# Side-chain replacements in a minibinder for the ATP synthase epsilon chain

The starting design is a 77-residue, three-helix minibinder set against the helices and strands of a bacterial ATP synthase epsilon chain.

Target: MTITTHLDIVSAEHEIFSGLVEMVVATGELGEIGVTPGHAPLLTVLKPGEIRLTMPGGEQEIYYVQGGMLEVQPQCVTILADVVERADHLDETAALAAKAHAEAAMANKGGDIDYSVAAAELARAVAQIRAIQKVRKKIK

Starting design: SEEDLREADAQLVETFKEVRRILKRMLAMPIDKKELRRMAFEALKVAMENAQGANEEVMEEYQELKEVHKEIRRAAQ

The binder's first helix lies along target Leu122, Ala125, Ile129 and Ile132, with salt bridges flanking this nonpolar strip. Its second helix meets the same stretch through Met39, Val46 and Asn50. All structures and effects on binding here are computed estimates, presumably sensible but not measured.

Each mutant is made from the template, the best design so far.

## 1. Ala8 to Ile, Glu18 to Gln

What do these two first-helix replacements do together?

Prediction: They are tolerated, and the template stays. Ile8 keeps alanine's contact with target Arg136 and also reaches target Val135 and Ile139, while Gln18 gives up the salt bridge to target Arg124. The gain and loss may cancel.

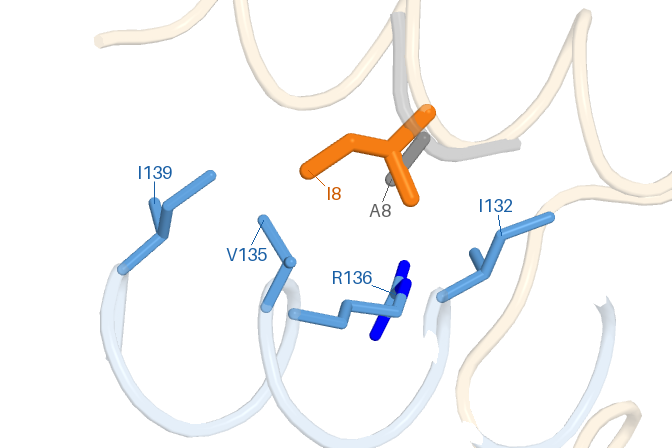
Ala8 to Ile, overlaid with the old side chain gray and the new orange, near target Ile132, Val135, Arg136 and Ile139 in blue. In every panel, a dashed line is a polar contact in that particular model; some don't hold up in repeat predictions, and the text doesn't count them.

## 2. Asp4 to Ser

Does serine near the binder's N-terminus matter?

Prediction: Computed affinity holds steady, so the template keeps Asp4. Aspartate rests against target Ile139, which serine only grazes, suggesting that this contact contributes little.

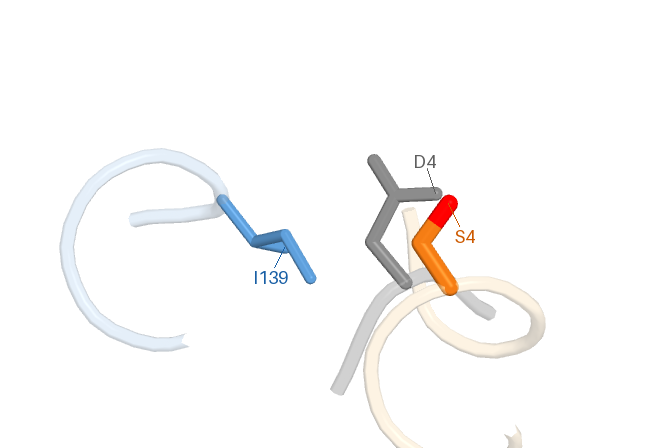
Asp4 to Ser, overlaid beside target Ile139.

## 3. Val46 to Thr

What follows from a hydroxyl at this second-helix position?

Prediction: Threonine is predicted to boost binding and enters the template. Valine lies against target Val126, Ile129 and Arg130. Similarly shaped threonine keeps the nonpolar partners and hydrogen-bonds to the arginine, which probably suits this partly polar patch.

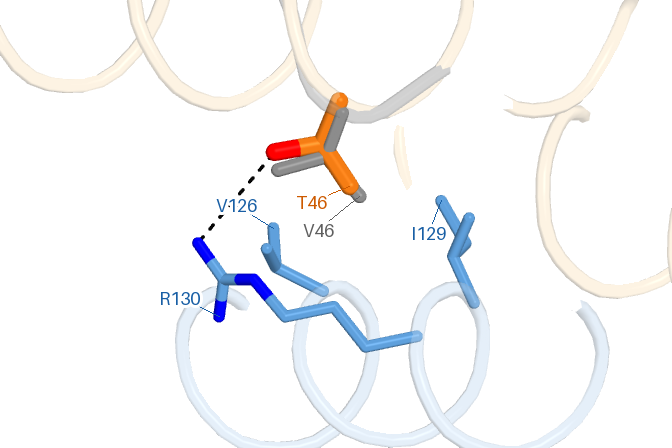
Val46 to Thr, overlaid near target Val126, Ile129 and Arg130.

## 4. Arg38 to Lys

How do the two positive side chains compare in the second helix?

Prediction: With lysine, predicted affinity decreases, and Arg38 stays. Both form a salt bridge with target Glu13, but lysine, though it touches target Ala12, loses the hydrogen bond to target His101. Arginine's broader head may be what engages both polar partners.

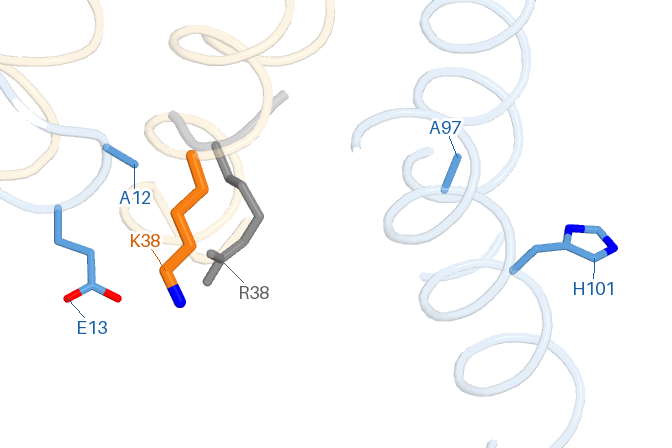
Arg38 to Lys, with target Ala12, Glu13 and His101.

## 5. His69 to Met

What does methionine do at this third-helix site?

Prediction: The modelled interface deteriorates, so His69 remains. Histidine only brushes target Val10, and methionine finds no lasting partner. Elsewhere, binder Ile22 loses target Ala118. These small changes do not clearly explain the result.

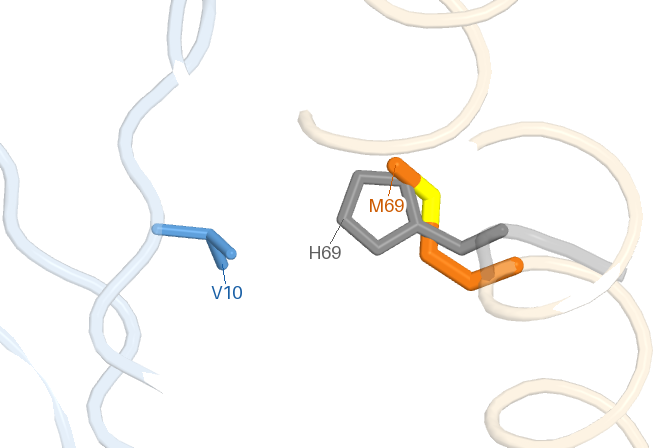
His69 to Met, beside target Val10.

## 6. Phe41 to Val

How does a smaller nonpolar residue fare in the second helix?

Prediction: This mutant is expected to be a weaker binder and is set aside. Phenylalanine spans target Val10, Ser11, Ala12 and Leu80, whereas valine reaches only the alanine. It seems too short to cover this surface.

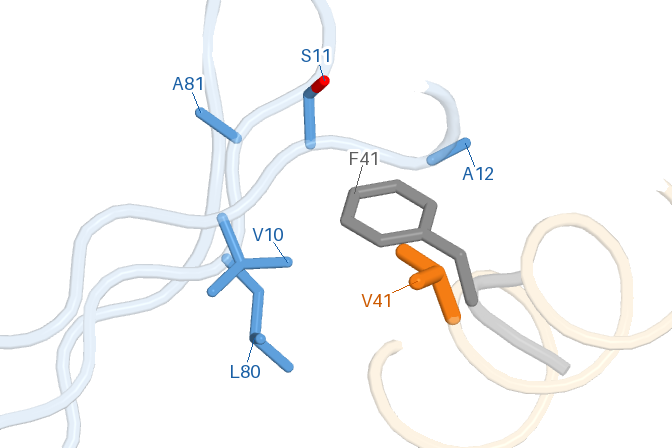
Phe41 to Val, with target Val10, Ser11, Ala12 and Leu80.

## 7. Gln52 to Phe

What about an aromatic ring in the loop after the second helix?

Prediction: Modelled binding is about the same, and Gln52 stays. Both residues lean on target Leu43, but the ring cannot make glutamine's hydrogen bond to its backbone, and binder Met59 loses that leucine. Nonpolar contact from the ring may compensate.

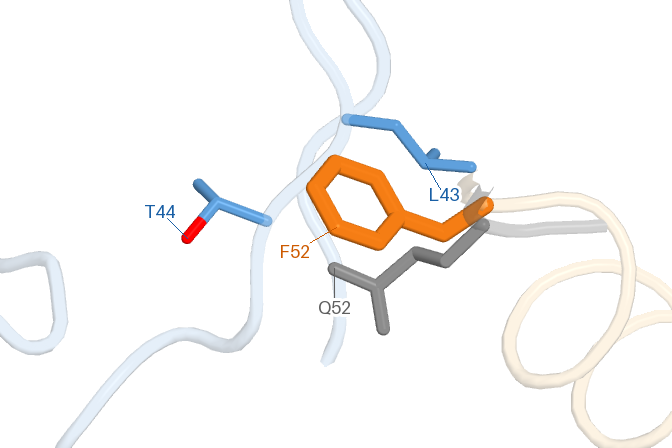
Gln52 to Phe, beside target Leu43 and Thr44.

## 8. Ala54 to Gln

Does a longer, polar residue in that loop change anything?

Prediction: Glutamine is predicted to be tolerated, without displacing the template. It hydrogen-bonds to target Arg136, which alanine hardly reaches, but the backbone of binder Gly53 loses its own bond to that arginine. This looks like an even trade.

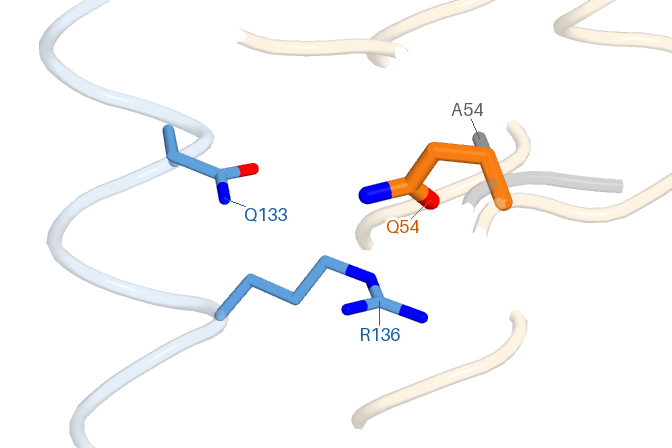
Ala54 to Gln, with target Gln133 and Arg136.

## 9. Arg37 to Ala

What happens when this second-helix arginine is cut back?

Prediction: Modelled affinity increases, and Ala37 is carried forward. Arginine hydrogen-bonds to the backbone of target Glu13, while alanine only skims that loop. Binder Lys34 now meets target Glu13, and binder Phe41 reaches target Ala81. However, binder Arg73 loses its salt bridge to target Glu15, and binder Glu42 nears the like-charged target Asp82. Less bulk may let the helix settle better, though the contacts are mixed.

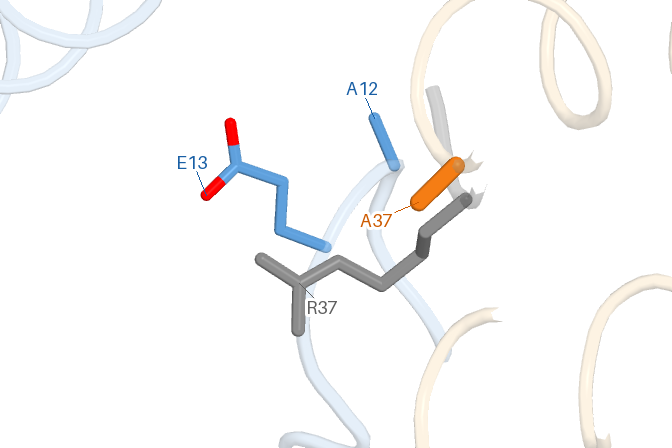
Arg37 to Ala, beside target Ala12 and Glu13.

## 10. Gln11 to Met, Asn50 to Ala

What if two amides, in the first and second helices, become nonpolar?

Prediction: Expected affinity is essentially unchanged, and neither replacement is kept. Methionine takes over glutamine's contact with target Ile132. Ala50 retains asparagine's contact with target Gln133 but lets go of target Ile129.

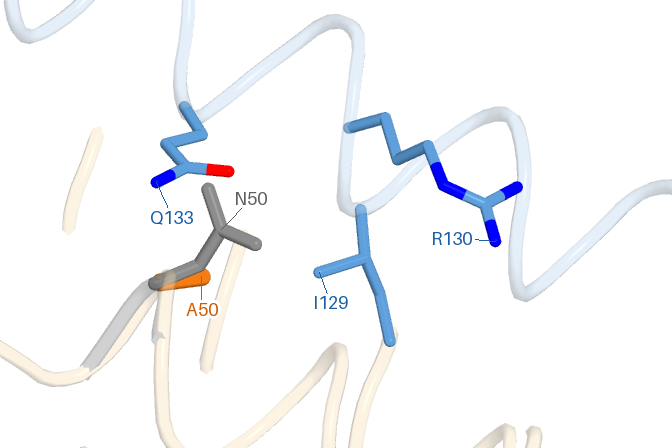
Asn50 to Ala, with target Ile129, Arg130 and Gln133.

## 11. Arg73 to Met

How does a long, uncharged side chain compare in the third helix?

Prediction: Methionine is predicted to diminish binding, so Arg73 remains. Both lie against target Val10, Glu13 and His14, leaving the cause unclear. Positive charge may suit this acidic loop, and the loss of binder Thr15's hydrogen bond to target Gln128 could also contribute.

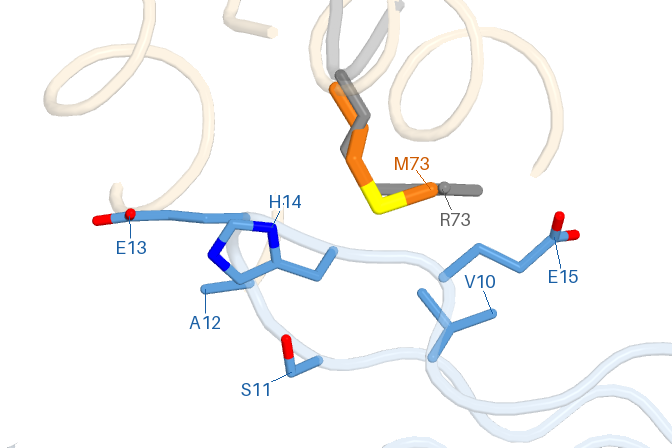
Arg73 to Met, along target Val10 through Glu15.

## 12. Asn50 to Ala, Tyr62 to Leu

What comes of shrinking residues in both the second and third helices?

Prediction: The pair is predicted to be advantageous, and this mutant becomes the template. Ala50 again keeps only target Gln133, while Leu62 gives up tyrosine's hydrogen bond to target Glu71. Binder Lys45 and Lys66 gain contacts with target Asp82 and Thr78, respectively, and binder Gln52 trades its hydrogen bond to target Leu43 for a backbone bond to target Arg136. The benefit may come from this resettling, but neither replacement is tested alone.

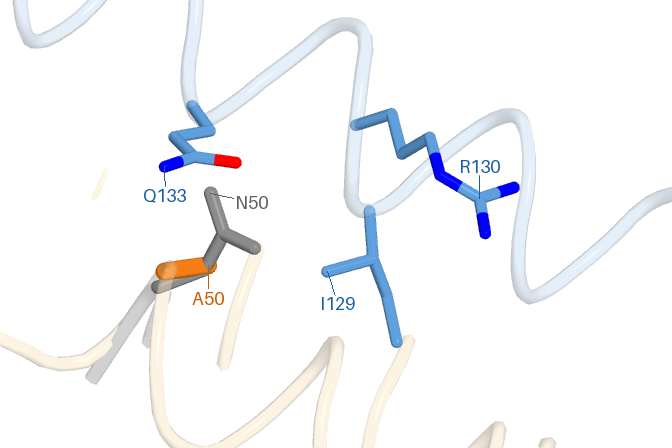
Asn50 to Ala, near target Ile129, Arg130 and Gln133.

## 13. Ala8 to Leu

What does leucine do at this first-helix site?

Prediction: The modelled interface is about as good as before, so Ala8 stays. Leucine extends alanine's contact with target Arg136 to target Ile132 and Val135, while binder Asp4 loses target Ile139. Extra bulk here seems to offer little.

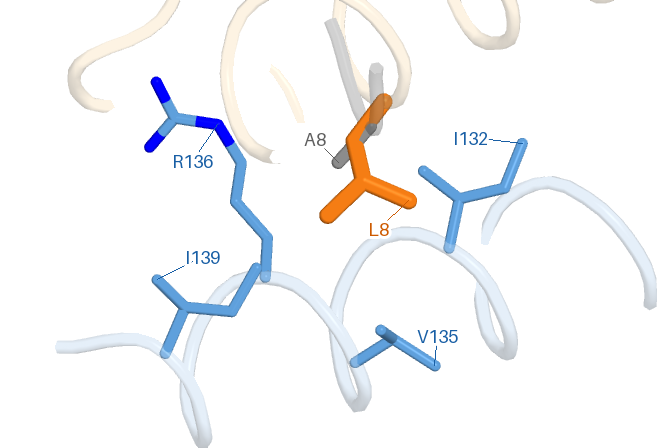
Ala8 to Leu, with target Ile132, Val135, Arg136 and Ile139.

## 14. His69 to Gly

What if this third-helix side chain is removed?

Prediction: Computed affinity decreases sharply, and the template stands. In the current template, histidine hydrogen-bonds to the backbone of target Ala12. Glycine has no stable contact, and binder Lys34 and Arg73 both lose target Glu13. Glycine's flexibility may also loosen the helix.

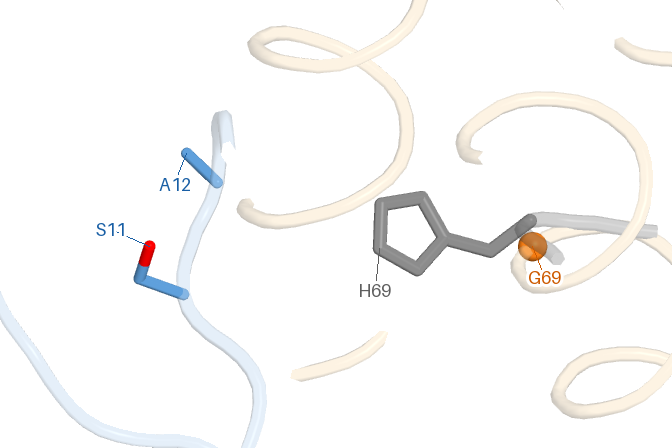
His69 to Gly, beside target Ser11 and Ala12.

## 15. Ser1 to Val, His69 to Lys

How do an N-terminal valine and a third-helix lysine fare together?

Prediction: They are predicted to be severely damaging and are not kept. Valine, like serine, scarcely meets target Ile139. Lysine lacks histidine's bond to target Ala12, and binder Arg73 slips off target Val10 and Glu13. The other His69 mutants make lysine the likelier cause, although it is not isolated here.

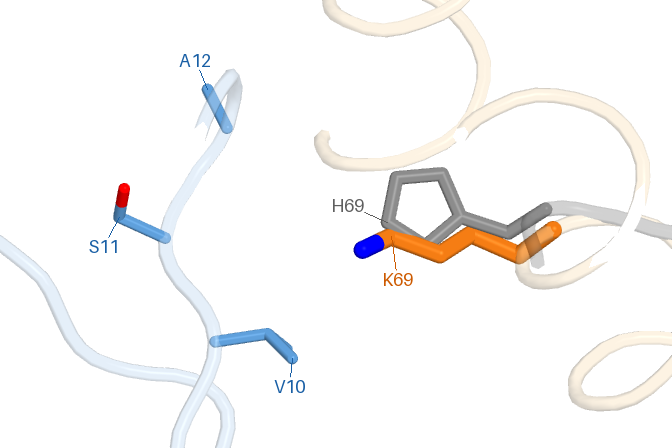
His69 to Lys, with target Val10, Ser11 and Ala12.

## 16. Leu44 to Tyr, Arg73 to Lys

What results from tyrosine in the second helix and lysine in the third?

Prediction: A weaker binder is expected, so the template is retained. Tyrosine, like leucine, rests on target Leu80. Lysine swaps arginine's contacts with target Val10, Glu13 and His14 for a hydrogen bond to the backbone of target Ser11. Binder Glu18 also loses its salt bridge to target Arg124. Either replacement could be responsible.

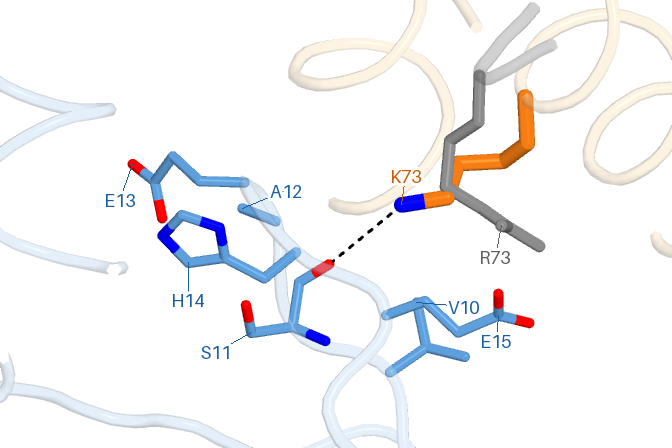
Arg73 to Lys, along target Val10 through Glu15.

## The best design and what the target favors

Mutant 12 ranks highest, carrying Arg37 to Ala, Val46 to Thr, Asn50 to Ala and Tyr62 to Leu. Its interface is modelled with confidence, and it is expected to be a far stronger binder than the starting design.

Final design: SEEDLREADAQLVETFKEVRRILKRMLAMPIDKKELARMAFEALKTAMEAAQGANEEVMEELQELKEVHKEIRRAAQ

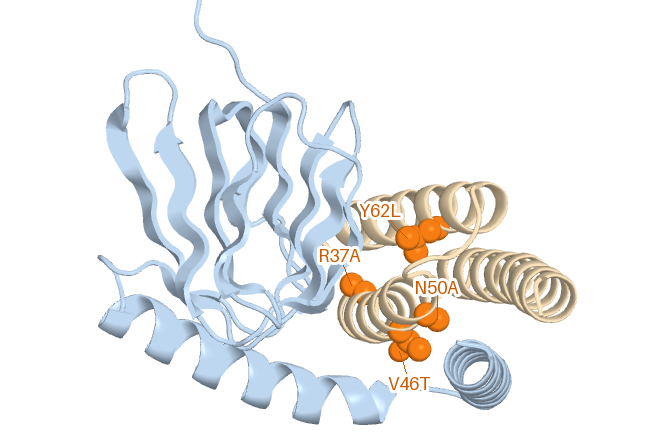
The final complex, with the target pale blue, the binder pale orange and side chains that differ from the start as orange spheres.

The predictions favor a binder that holds two surfaces. Along the target's helical region, binder Leu12, Phe16, Ile22, Met26 and Met39 supply nonpolar contact, edged by salt bridges from Asp9, Glu18 and Arg25. Threonine is preferred to valine at binder position 46, beside target Arg130.

At the target's strands and adjoining loop, the predictions favor arginine at binder positions 38 and 73, a broad ring at 41 and histidine at 69. They also favor small Ala37, and Ala50 paired with Leu62, while added bulk at 8 or 54 brings no clear gain. They argue against lysine at 38, valine at 41, methionine at 73 and, above all, replacing His69.